# Fitting a nanobody to a Pseudonocardiaceae metal-sulfur cluster biosynthetic enzyme

The site on this metal-sulfur cluster biosynthetic enzyme from Pseudonocardiaceae poses a mixed chemical problem. Its helices and loops place hydrophobic side chains and exposed backbone beside an arginine and a glutamate. A binder has to cover the greasy surface while giving polar groups partners to replace the water they lose.

Target sequence: MELTERVREALNTIIDPCSVVAGAPVGLVDLGLVRQLTVTPAPDGAAVLVRIGVTEPACLMGASFVVRAKEVLDAIPEISTVDVGLDHAADWTPDDIAPAYQLRLAEVRSTRGPTTDRKT

Starting nanobody (VHH): QVQLVESGGGLVQAGGSLRLACIASGRTSDLKDMAWFRQAPGKEREFVAAISLIVGTTYYGESVKGRFTISRDNAKNTVYLQMNRLKPEDTAVYFCAASEAVLVLPEMPIFYEFWGQGTQVTVSS

Predicted complex (target, then binder):
């Protein structure tokens, strides 16, 4: 698997908590929150730059996404440097969500049963 | 797909120590985060501690910070909770939880897909 694809898969394991509450869990990549991803090969390991967007300007989850993104990428041995930050452009829209997840959301929204908070 | 089994609970005097273990079995290779929660009779389930299986970052509830230590042994698919300076208020059933997601809110039970059956910890005065 190409390194860029491995980076995207790692980032996509970071799940948006609002999506879990909505019953359709989604990762950062599929949510369209990876706004920039640059993988620059080098002899001593790749340099990776990631910019993570927010769904709204006051989103408190953005910093947590950055922290967890750096953690998952730091665990990839082929990467020598990791630069993760927020993208402050505030230009994310629901159209940035991956098409497969948009279909999932439409399926969940058509379900008639009430959503219940279940503790286990 | 994933089963979690807790062990190490029991009766201990206040000021004592216990070590809980949670052994994961089944399809464990995709687990990313694991945690301990506890529930005392008549109370809401409370976050105790969480650990990243990727890098080992730890998180603690305020009531246990400084007294409890979460750790992992990935070779054995096991997470431990070292509980020191135990108080009667620590009396509860302790549950192990796990997620295949990297969680930004590891203190919230709703984000964990897999749960153990729990182990009783009783701290006598």
């Amino acid at each position: 698997m190409e390194l860029t694809e491995r980076v995207r898969e790692a980032l996509n394991t970071i799940i948006d908590p609002c999506s879990v509450v909505a019953g359709a869990p989604v990762g950062l990549v599929d949510l369209g929150l990876v706004r920039q991803l640059t993988v620059t090969p080098a002899p001593d390991g790749a340099a990776v730059l990631v910019r993570i967007g927010v769904t709204e300007p006051a989103c408190l989850m953005g910093a947590s996404f950055v922290v967890r993104a750096k953690e998952v990428l730091d665990a990839i041995p082929e990467i020598s440097t990791v630069d993760v930050g927020l993208d402050h452009a505030a230009d994310w829209t629901p159209d940035d969500i991956a098409p497969a997840y948009q279909l999932r959301l439409a399926e969940v929204r058509s379900t008639r049963g009430p959503t219940t908070d279940r503790k286990t | 797909q994933v089963q979690l089994v807790e062990s190490g609970g029991g009766l201990v005097q206040a000021g004592g120590s216990l070590r809980l273990a949670c052994i994961a079995s089944g399809r464990t290779s995709d687990l990313k985060d694991m945690a301990w929660f506890r529930q005392a009779p008549g109370k809401e389930r409370e976050f105790v501690a969480a650990i990243s299986l990727i890098v080992g970052t730890t998180y603690y509830g305020e009531s246990v910070k400084g007294r409890f230590t979460i750790s992992r042994d990935n070779a054995k698919n096991t997470v431990y909770l070292q509980m020191n300076r135990l108080k009667p208020e620590d009396t509860a059933v302790y549950f192990c939880a796990a997620s295949e997601a990297v969680l930004v809110l590891p203190e919230m039970p709703i984000f964990y897909e897999f749960w153990g059956q729990g182990t009783q910890v009783t701290v006598s005065s």

Numbering runs sequentially along each chain and follows no antibody scheme. All structures and effects here are computed predictions for the binding interface, and none is measured.

At the start, the nanobody's CDR3 lies across the hydrophobic surface. In CDR1, K32 rests against target T13 and D33 forms a salt bridge with target R68, while T57 in CDR2 hydrogen-bonds to target E71. Each variant is built on the incumbent, the best design so far, and compared with it.

## CDR3 beside the target's T13 and R68

L103->Q puts a polar amide on a CDR3 residue whose backbone hydrogen-bonds to target R68. Computed binding goes down sharply, and the variant cannot be placed reliably on the target. Glutamine has the same backbone, so the leucine side chain may matter indirectly, perhaps by shaping the loop.

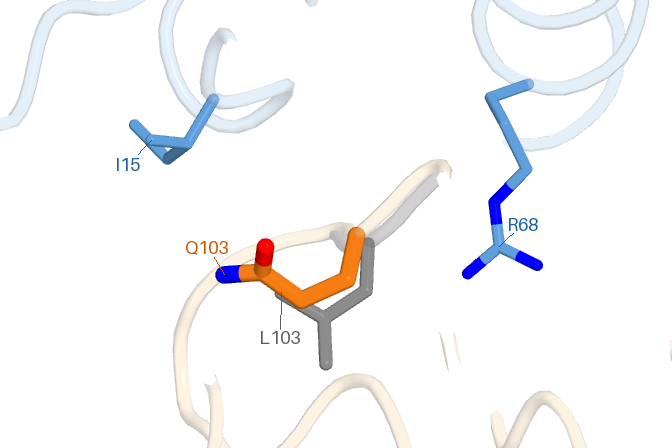
L103->Q near target I15 and R68, with the old side chain gray, the new one orange and target residues blue. In every panel, a dashed line is a polar contact in that particular model; the description keeps to bonds found in a majority of the models.

Next door, binder V102 makes backbone-to-backbone hydrogen bonds with target T13 and I15, and its side chain nestles among T13, I14, R68 and V72. V102->Y is predicted to be severely damaging. No dependable binding mode emerges, probably because the ring is too big for this enclosed space.

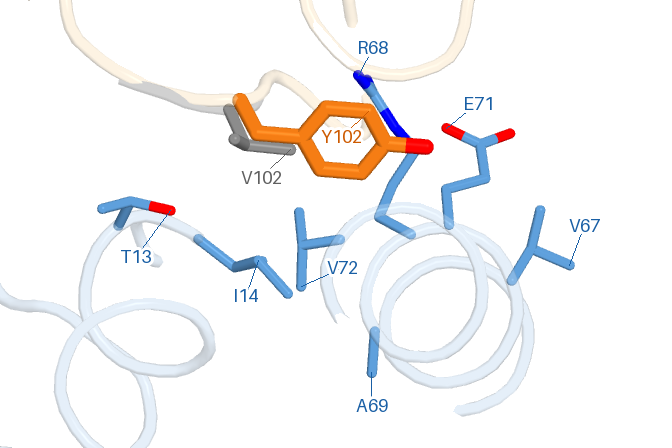
V102->Y laid onto the incumbent's pose, among target T13, I14, R68, E71 and V72.

V102->I adds just one methylene to that same enclosed valine. The result is a large predicted loss, with the docking left uncertain. Isoleucine keeps both hydrophobicity and beta-branching, which suggests there is very little spare room.

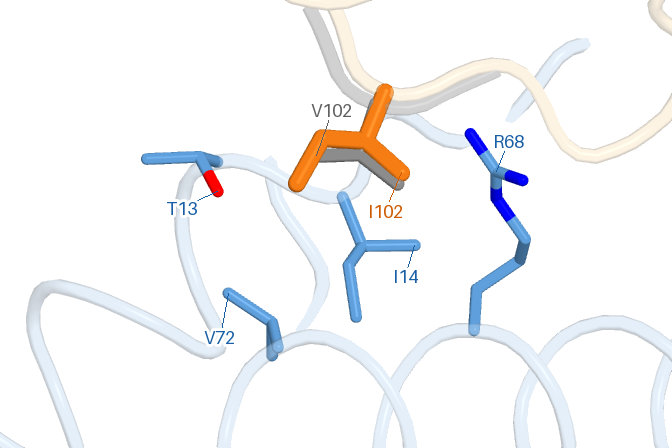
V102->I with target T13, I14, R68 and V72.

## CDR2 near the charged pair

Binder S52 only grazes target R68, and S52->R replaces it with a long cation. The predicted effect is strongly negative, and the complex has no well-defined arrangement. Although target E71 is nearby, the arginine may crowd the interface or repel R68.

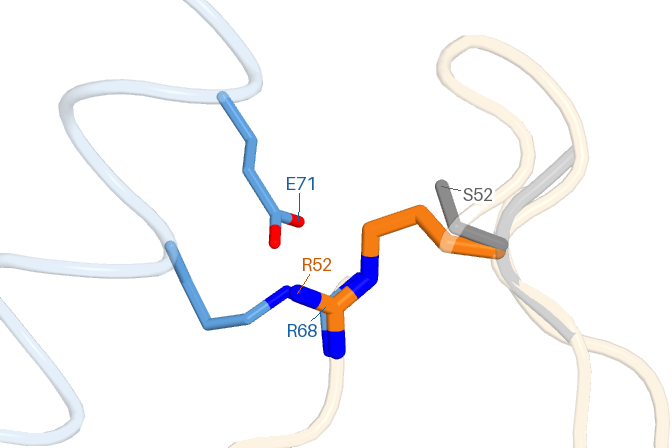
S52->R laid onto the incumbent's pose, beside target R68 and E71.

## CDR3 along the hydrophobic surface

A101->W and V104->F together enlarge two CDR3 residues: the alanine touches target I15, and the valine touches P17, S64 and F65. Computed binding falls steeply. The model finds no convincing placement, so at least one ring may fit poorly, but this variant cannot say which.

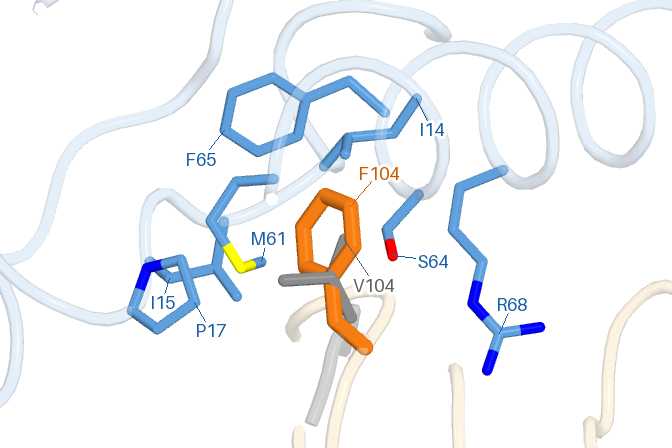
V104->F among target I14, I15, P17, M61, S64, F65 and R68.

L103->F keeps a hydrophobic side chain on the residue whose backbone binds target R68. A large predicted loss follows, with no trustworthy pose. Greasiness alone is evidently insufficient, and the flat ring may not fit where leucine does.

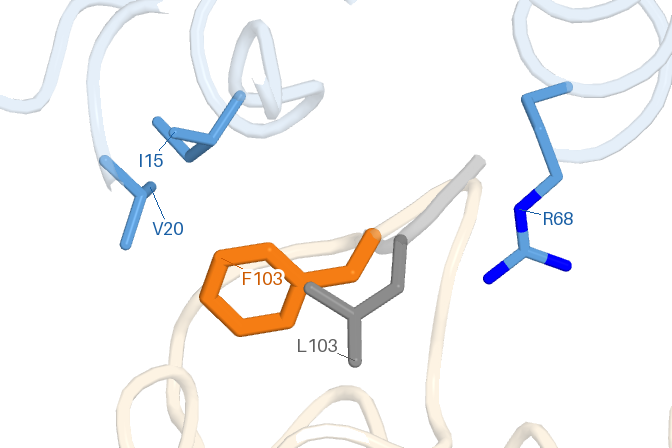
L103->F with target I15, V20 and R68.

L103->D places a negative charge at that same backbone contact with R68. It is predicted to be highly damaging, and the nanobody's position becomes ambiguous. Any attraction to the arginine presumably fails to pay for losing leucine's shape and stripping water from a carboxylate.

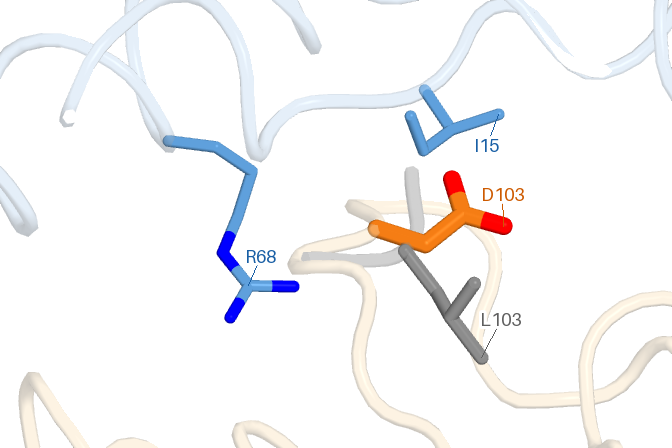
L103->D laid onto the incumbent's pose, near target I15 and R68.

With L103->V, the residue bonded to R68 stays aliphatic but becomes shorter and beta-branched. Computed binding again drops a long way, though this time the contacts can be read. V103 keeps the backbone bond, and binder I110 gains contact with target V20. However, binder V102 loses both its backbone bond to I15 and its contact with V72. Taken together, the mutations at 103 suggest that leucine holds the loop in a shape that seats its neighbor.

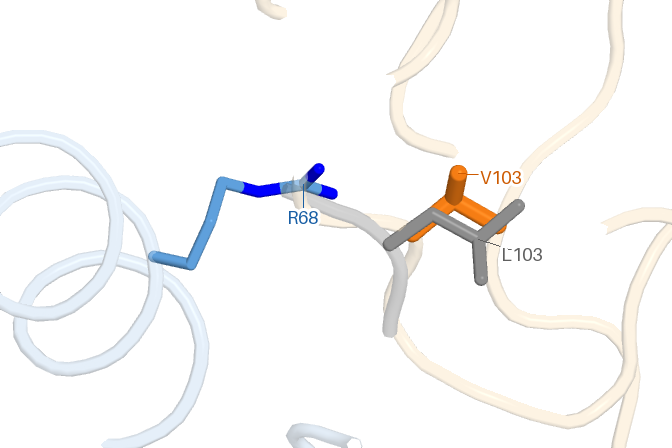
L103->V beside target R68.

## CDR2 against the target's E71

Binder V55 leans on target E71, and V55->T swaps one of its methyls for a hydroxyl. The predicted effect is negative. T55 still touches E71, and binder Y59 gains a hydrogen bond to R68, but the D33–R68 salt bridge and the T57–E71 hydrogen bond disappear. The hydroxyl seems to rearrange the polar network at a net cost.

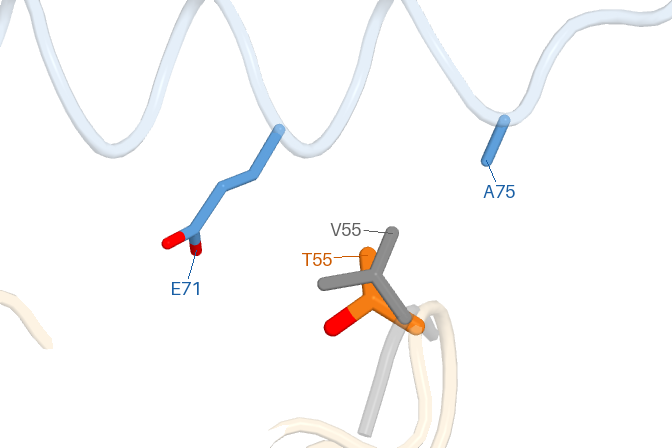
V55->T with target E71 and A75.

## The V102 pocket and its surroundings

V102->H brings a polar ring into the space that valine fills among target T13, I14, R68 and V72. Computed binding goes far down, and no orientation is credible. The imidazole is probably both too wide and too polar.

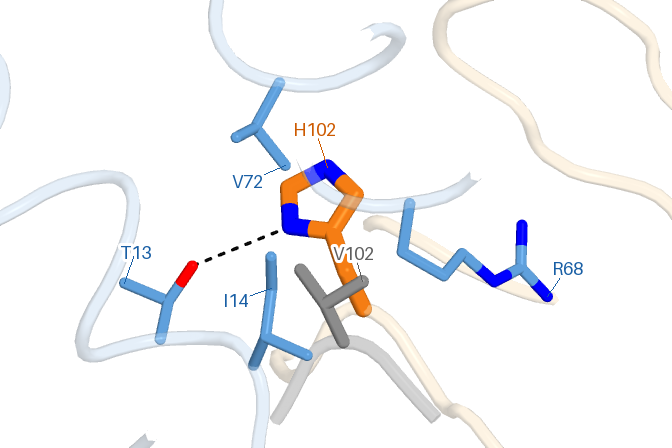
V102->H among target T13, I14, R68 and V72.

S52->Y and V102->I combine a ring at the serine that brushes target R68 with a longer side chain in the valine's pocket. The pair gives a heavy predicted loss and an unresolved binding mode. V102->I does this by itself, so we learn only that the tyrosine does not rescue it.

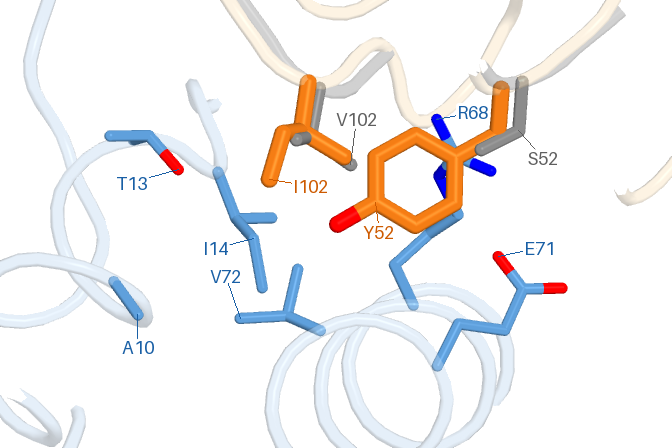
S52->Y and V102->I with target T13, I14, R68, E71 and V72.

V102->G removes the side chain that touches T13, I14, R68 and V72. This is predicted to be very damaging, and the docking is again doubtful. Glycine likely leaves a cavity and loosens the backbone that pairs with T13 and I15. With larger and smaller residues both disfavored, valine looks closely matched to the pocket. The starting design remains the incumbent.

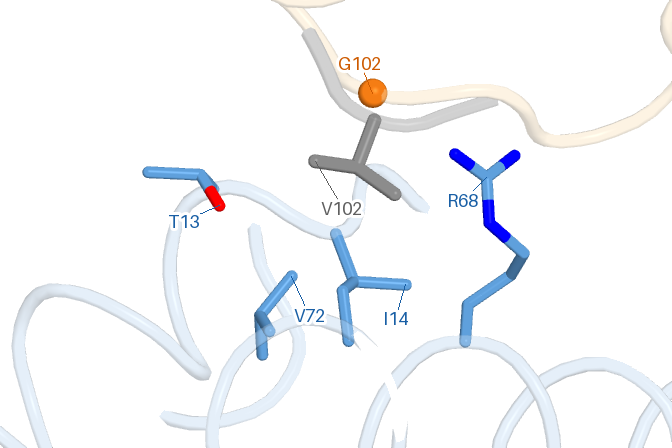
V102->G laid onto the incumbent's pose, with target T13, I14, R68 and V72.

## The patch around the target's P17

V104->P introduces a backbone-closing ring where the binder's valine meets target P17, S64 and F65. Computed binding goes up, and this variant becomes the incumbent. P104 keeps P17 and F65, drops S64 and adds I14, I15 and M61, while binder Y59 gains a hydrogen bond to E71. Proline's compact ring plausibly sits well in this hydrophobic patch, and it may also stiffen CDR3 in a suitable shape.

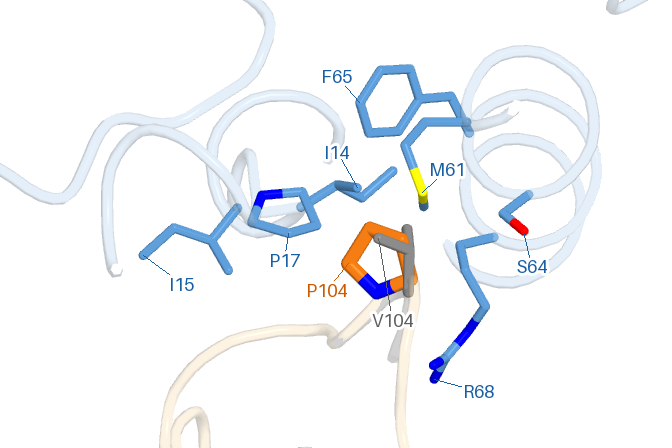
V104->P among target I14, I15, P17, M61, S64, F65 and R68.

In this incumbent, binder F111 in CDR3 lies against target P17 and V20. F111->L is predicted to be advantageous and is carried forward along with P104. Leucine touches the same residues, so the contacts do not explain the gain. A smaller, more adaptable side chain may simply fit more comfortably.

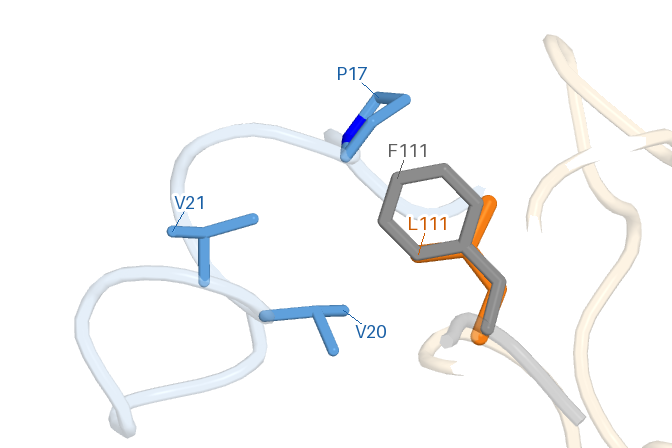
F111->L with target P17, V20 and V21.

## The edges of the site

V55->L lengthens the CDR2 side chain resting on target E71, and A101->W, made with it, enlarges the CDR3 alanine beside target I15. The pair yields a predicted gain, and both mutations are kept. L55 retains E71 and reaches A75. W101 retains I15 and spreads over T13 and the target loop of P25, V26 and G27, while binder S52 gains a hydrogen bond to E71.

Broader surface burial is the likely reason, though neither mutation can be credited alone. The result also points to V104->F as the trouble in the earlier tryptophan variant, but only tentatively, because the backgrounds differ.

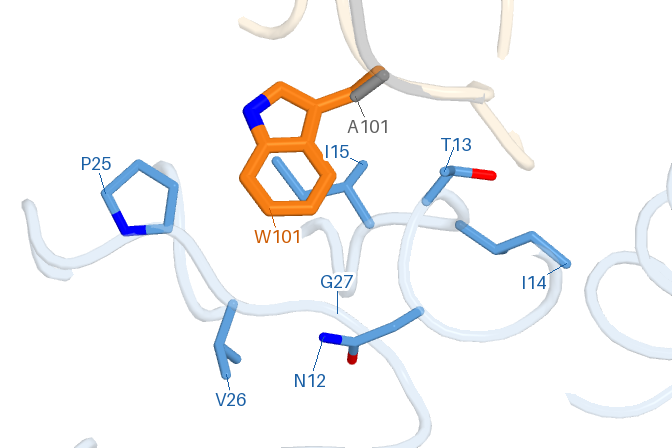
A101->W with target T13, I15, P25, V26 and G27.

## What this target wants

The best design overall carries V55->L, A101->W, V104->P and F111->L. Its computed binding is far above that of the start, and its interface is modelled with confidence.

Final sequence: QVQLVESGGGLVQAGGSLRLACIASGRTSDLKDMAWFRQAPGKEREFVAAISLILGTTYYGESVKGRFTISRDNAKNTVYLQMNRLKPEDTAVYFCAASEWVLPLPEMPILYEFWGQGTQVTVSS

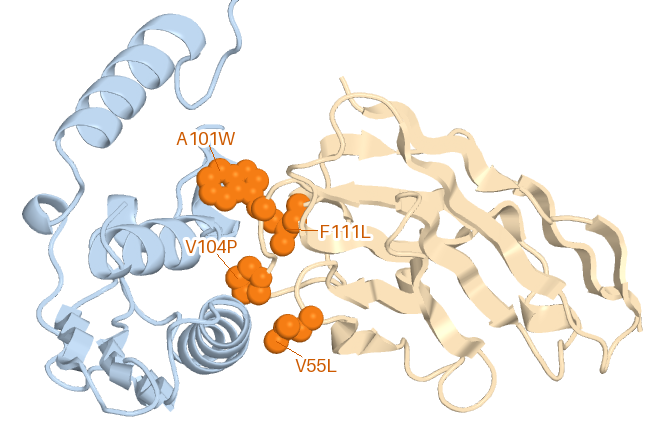
The final complex, with the target pale blue, the binder pale orange and side chains that differ from the start as orange spheres.

The predictions favor a precisely fitted CDR3 core. Binder position 102 wants valine, which fills the pocket at target T13, I14, R68 and V72 while its backbone pairs with T13 and I15. Position 103 wants leucine, apparently to support that geometry. Around them, compact nonpolar residues suit the target's P17 patch: proline at 104 and leucine at 111, with L105 on target M61.

The target's charges are met by binder D33 at R68, and by S52 and T57 at E71. Extra hydrophobic bulk is favored at the edges, at least as the pair of W101 toward target P25–G27 and L55 toward A75.

The predictions argue against resizing V102, replacing L103, or putting arginine at 52 or threonine at 55, and more tentatively against an aromatic ring at 104.